Scientist: The target is preprotein translocase subunit SecB from Parapedobacter koreensis.

Target sequence: MDLAEFALVNQQYKFTPPDEDKIDVGALVDQYEIDIDFSINTQDNIRFQVYVAIGVNKNGALPGYAISSEGVGFFDFSKAADISKKEKGEFLQFSGISICINQMRGIIATLTSNGPFGKYLLPSIDVNDLLSEKLKAISKGGAKSPKASKTSPKK

Starting minibinder: NLYSIKEIDEAIGEVAEAVEENEKDGEAVKEQIDFLEYVLDNEADKLSDDTVFLILLLIRWYRQ

Colleague: The structures and binding changes here are all computed from modelled interfaces, not measured.

Scientist: What does p.Ala16Arg + p.Leu40Asp + p.Phe53Lys + p.Leu58Phe do to the binder?

Colleague: It ranks far worse than the starting design, our reference, and has no reliable pose. In the reference, Phe53 on the binder's third helix lies against target Ile40, Phe48, Gly89, Leu92 and Gln93. A charged lysine probably suits that largely nonpolar patch badly, but the edits cannot be judged separately.

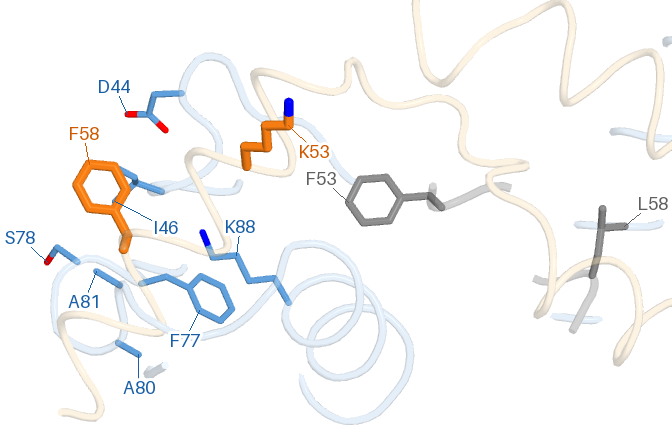
Binder p.Phe53Lys + p.Leu58Phe overlaid on the earlier pose near target Ile46, Phe77 and Lys88, with old side chains gray, new ones orange and target residues blue. Only one of the repeated predictions is pictured each time, with dashes for its possible hydrogen bonds; the description keeps to bonds found in a majority of the models.

Scientist: And p.Leu58Val alone?

Colleague: That is a much poorer predicted binder. Leu58, also on the third helix, rests against target Leu135, whereas the valine design cannot be placed with confidence. Valine is shorter and less favorable in helices, and either could matter.

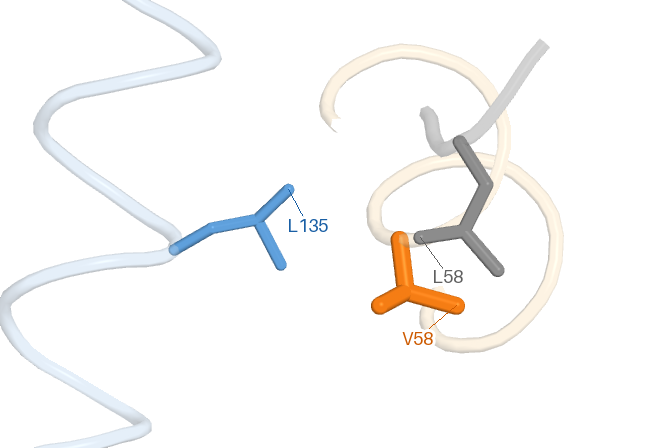
Binder p.Leu58Val beside target Leu135.

Scientist: What about p.Leu47Ala, in the loop before that helix?

Colleague: It ranks about the same, so the reference stays. The pose shifts, but alanine keeps the hydrogen bond to target Lys85, and binder Ala44 gains one. These bonds use the binder's backbone, which may make the leucine side chain dispensable.

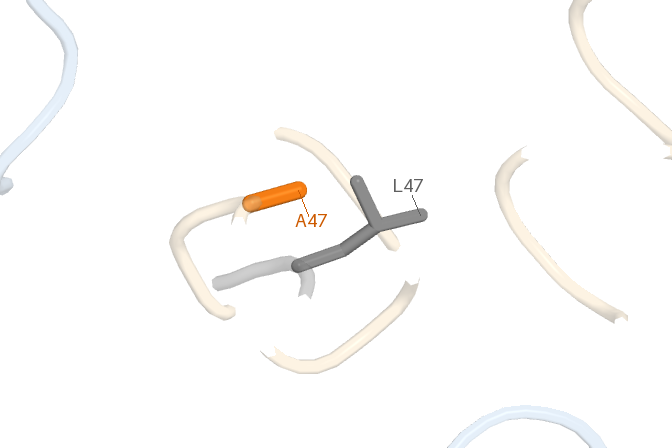
Binder p.Leu47Ala, with no target residue near enough to draw.

Scientist: How does p.Glu20Lys + p.Leu40Tyr + p.Asp41Ser + p.Leu58Ile fare?

Colleague: It is expected to reduce affinity sharply, and its pose is uncertain. On the binder's second helix, Leu40 leans on target Lys86 and Asp41 forms a salt bridge with it, which serine cannot do. Isoleucine also branches near the backbone, like valine at 58. Any of these might contribute.

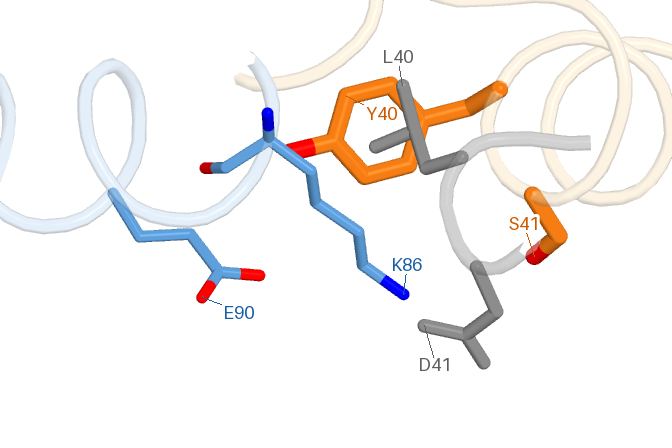
Binder p.Leu40Tyr + p.Asp41Ser near target Lys86 and Glu90.

Scientist: What happens with p.Ala16Tyr, on the first helix?

Colleague: The design ranks worse. Ala16 only grazes target Ser139, so a large ring may not fit there, though no dependable pose confirms that.

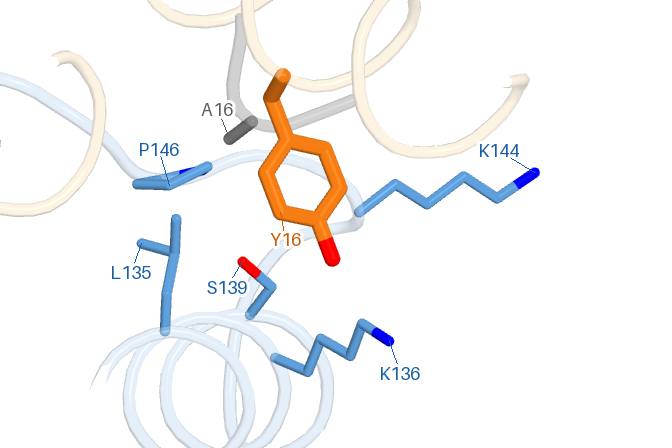
Binder p.Ala16Tyr near target Leu135, Lys136 and Ser139.

Scientist: And p.Leu58Ala?

Colleague: It is a poorer predicted binder without a convincing pose, though it falls less than the valine design. Both side chains may be too short to cover target Leu135, while alanine at least favors a helix.

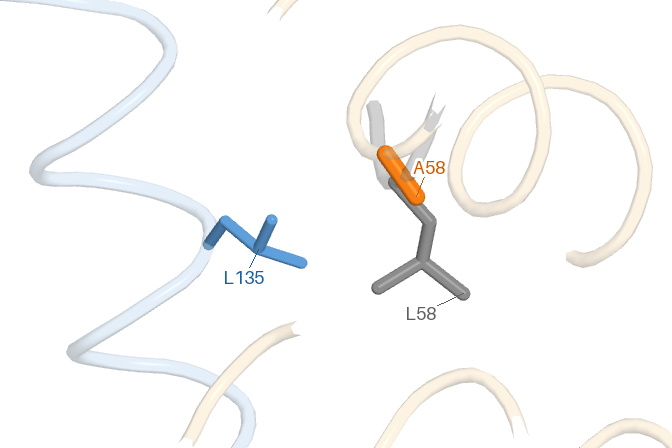
Binder p.Leu58Ala beside target Leu135.

Scientist: What does p.Arg60His do, late in the third helix?

Colleague: Predicted affinity is essentially unchanged, so it is not kept. In a shifted pose, histidine retains arginine's contacts with target Phe94 and Leu131 and adds a hydrogen bond to Asn128. The positive charge seems unnecessary.

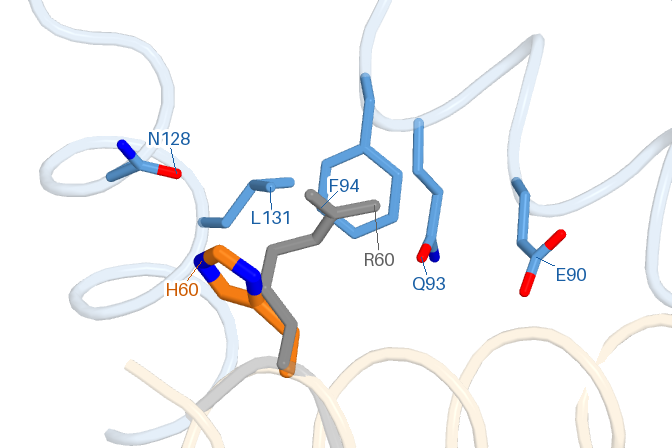
Binder p.Arg60His near target Phe94, Asn128 and Leu131.

Scientist: How about p.Asp49Phe, at the start of that helix?

Colleague: It is expected to enhance affinity greatly and becomes the reference. Aspartate touches target Thr42 and forms a salt bridge with Lys85, whereas phenylalanine nestles among target Ile40, Thr42, Phe48, Gly89 and Leu92. The pose moves, bringing binder Phe53 onto target Phe38 and breaking the bridge from binder Glu37 to target Lys86. Burying nonpolar surface apparently outweighs the lost charge pairs.

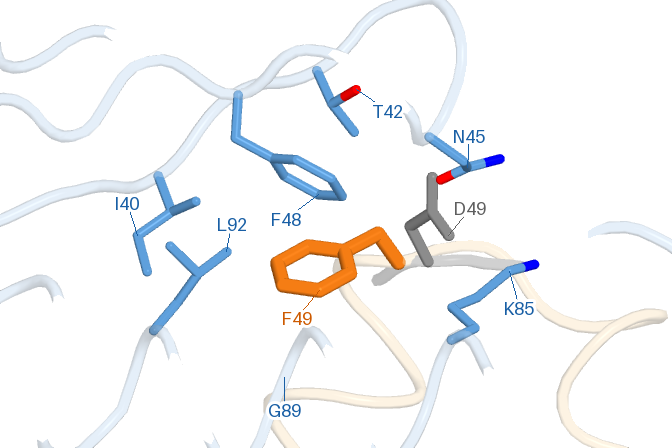
Binder p.Asp49Phe among target Ile40, Thr42, Phe48, Gly89 and Leu92.

Scientist: And p.Arg60Asn on that background?

Colleague: This ranks better and is carried forward. Arginine now touches target Leu131 and hydrogen-bonds to Ser132 and the Asn128 backbone. Asparagine, in an altered pose, simply rests on target Phe94. Those contacts do not explain the gain.

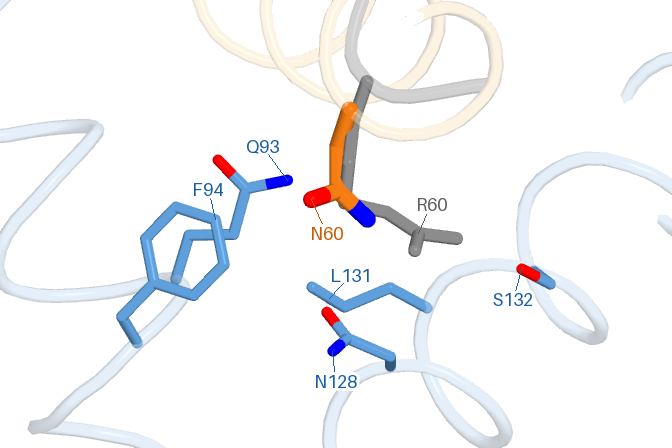
Binder p.Arg60Asn near target Phe94, Asn128, Leu131 and Ser132.

Scientist: What comes of p.Asp9Tyr + p.Phe49Trp + p.Asp50Val + p.Asn60His?

Colleague: A far poorer predicted binder, with no trustworthy pose. Binder Asp9 and Asp50 have little or no target contact, while Asn60 touches target Phe94 and Phe49 occupies the nonpolar patch. Tryptophan could be too bulky there, but this design does not isolate it.

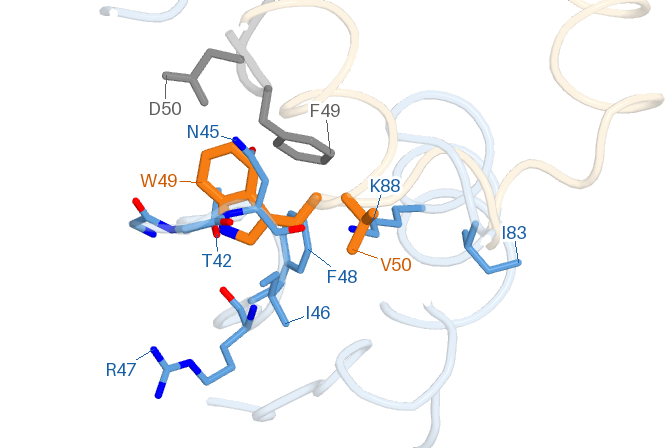
Binder p.Phe49Trp + p.Asp50Val overlaid on the earlier pose near target Thr42, Phe48 and Lys88.

Scientist: And p.Ile8Met + p.Leu47Tyr + p.Leu54Ile + p.Leu56Met?

Colleague: It ranks far worse. Binder position 8 still has no steady contact, and Tyr47 keeps the backbone bond to target Lys85. On the third helix, position 54 moves from brushing target Leu135 and Ile138 to touching Pro146, while 56 trades target Glu90 for Lys86. None clearly accounts for so large a drop.

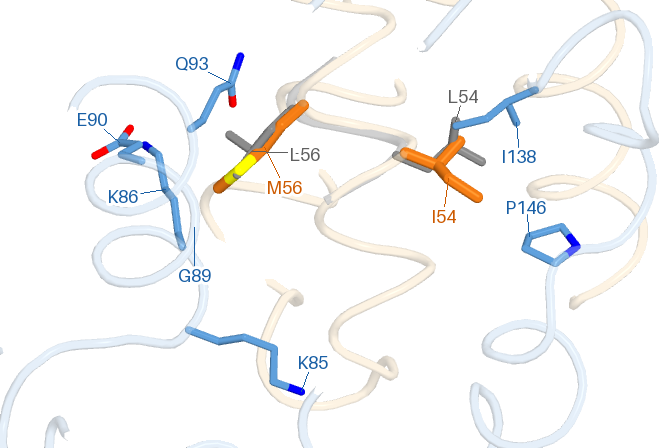
Binder p.Leu56Met + p.Leu54Ile near target Lys86, Gly89, Glu90, Ile138 and Pro146.

Scientist: What about p.Phe53Leu?

Colleague: It ranks level with the reference, which stays. Leucine loses target Phe38 but keeps Ile40 and Gln93, adding a backbone hydrogen bond to the latter. Binder Phe49 leaves target Ile40 for Lys85 and Lys88. A nonpolar side chain seems sufficient at 53, even without a ring.

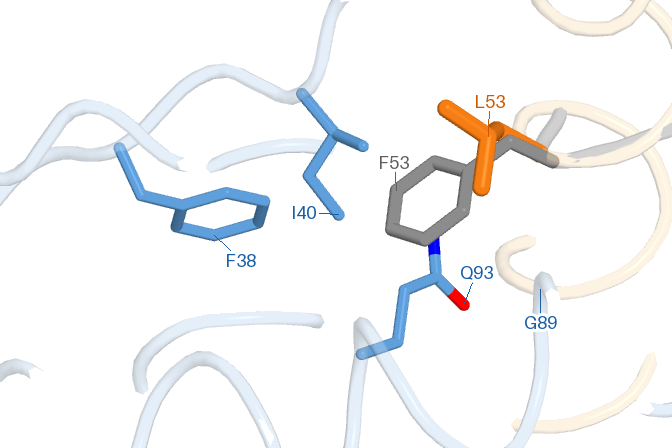
Binder p.Phe53Leu near target Phe38, Ile40 and Gln93.

Scientist: And p.Asp45Glu, ending the second helix?

Colleague: Expected affinity hardly moves, and the edit is dropped. Aspartate scarcely meets target Lys85, while the longer glutamate design hydrogen-bonds with it. Such bonds may add little where water competes for them.

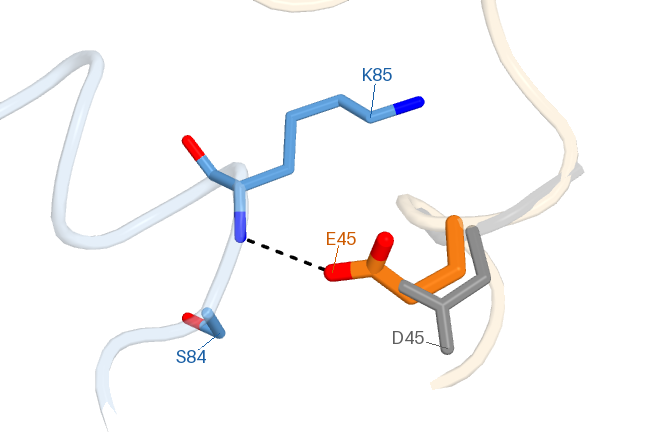
Binder p.Asp45Glu near target Ser84 and Lys85.

Scientist: How does p.Ile5Met + p.Glu20Lys + p.Ser48Glu + p.Leu58Met do?

Colleague: It is a better predicted binder, and all these edits enter the reference. Met58 keeps leucine's contact with target Leu135, fitting the idea that length helps there. Binder Glu48 reaches target Lys147, a complementary charge, and Met5 skims it. Lys20 touches target Ser139 as glutamate does, and binder Ala16 and Val19 now meet it too. No single edit can take the credit.

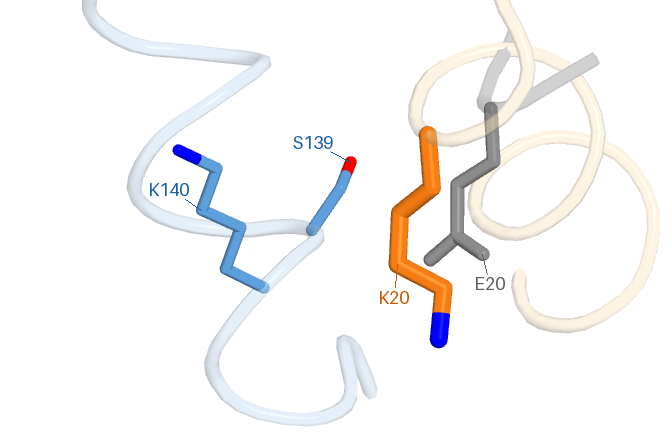
Binder p.Glu20Lys near target Ser139 and Lys140.

Scientist: What does p.Phe49Tyr do?

Colleague: It is expected to reduce affinity, so phenylalanine stays. As the pose shifts, the ring keeps target Phe48 and Lys85 but leaves Ile40, Thr42 and Gly89 for Asn45 and Lys88. The added hydroxyl plausibly draws it toward more polar surroundings.

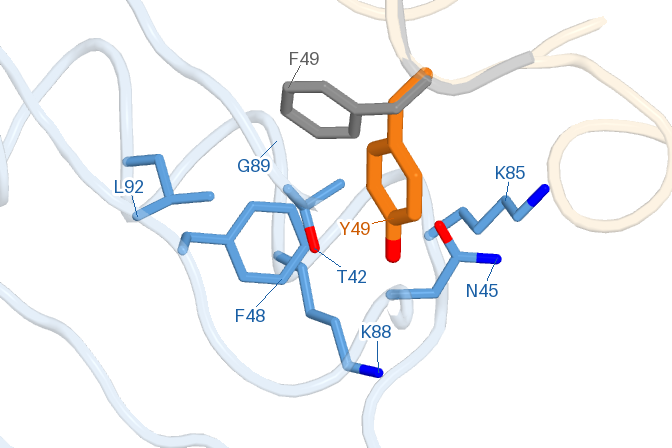
Binder p.Phe49Tyr near target Thr42, Asn45, Phe48, Lys85 and Lys88.

Scientist: And p.Leu56Val?

Colleague: That ranks worse. Leucine lies over target Gly89 and Glu90, while valine touches Glu90 and Gln93. Binder Phe49 also loses target Ile40, and binder Leu54 loses Ile138. Glycine leaves a hollow on a helix surface, which leucine probably fills better.

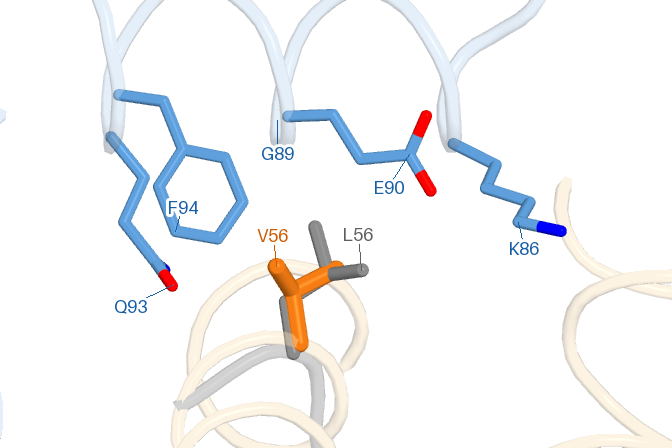
Binder p.Leu56Val near target Gly89, Glu90 and Gln93.

Scientist: Which design comes out best overall?

Colleague: The one carrying p.Ile5Met + p.Glu20Lys + p.Ser48Glu + p.Asp49Phe + p.Leu58Met + p.Arg60Asn. It ranks far better than the start and has a confidently predicted interface.

Final sequence: NLYSMKEIDEAIGEVAEAVKENEKDGEAVKEQIDFLEYVLDNEADKLEFDTVFLILLMINWYRQ

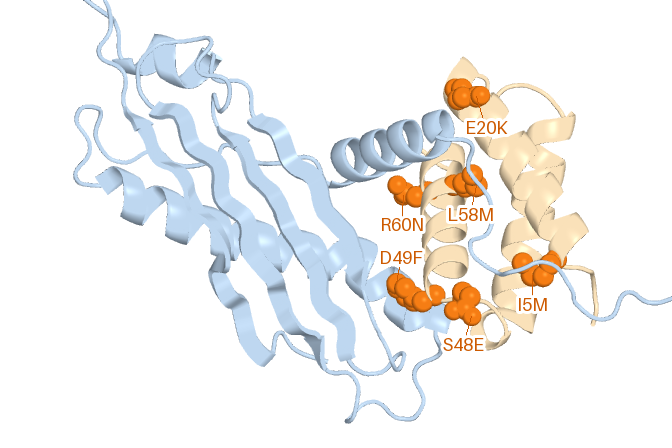
The final complex, with the target pale blue, the binder pale orange and side chains that differ from the start as orange spheres.

Scientist: So what does this target want from a binder?

Colleague: The predictions favor a largely nonpolar third helix. They prefer phenylalanine at binder position 49, against target Ile40 and Phe48, with phenylalanine or leucine at 53 and leucine at 56 over target Gly89. At 58 they favor leucine or methionine against target Leu135, which binder Val19, Leu57 and Trp61 also cover. Asparagine is preferred to arginine at 60, near target Phe94 and Asn128.

Around that core, the best design keeps backbone hydrogen bonds to target Lys85 and a salt bridge from binder Asp41 to target Lys86, though extra hydrogen bonds alone bring no clear predicted gain. The predictions disfavor aspartate or tyrosine at binder position 49, tyrosine in place of the small alanine at 16, valine at 56, and valine or alanine at 58.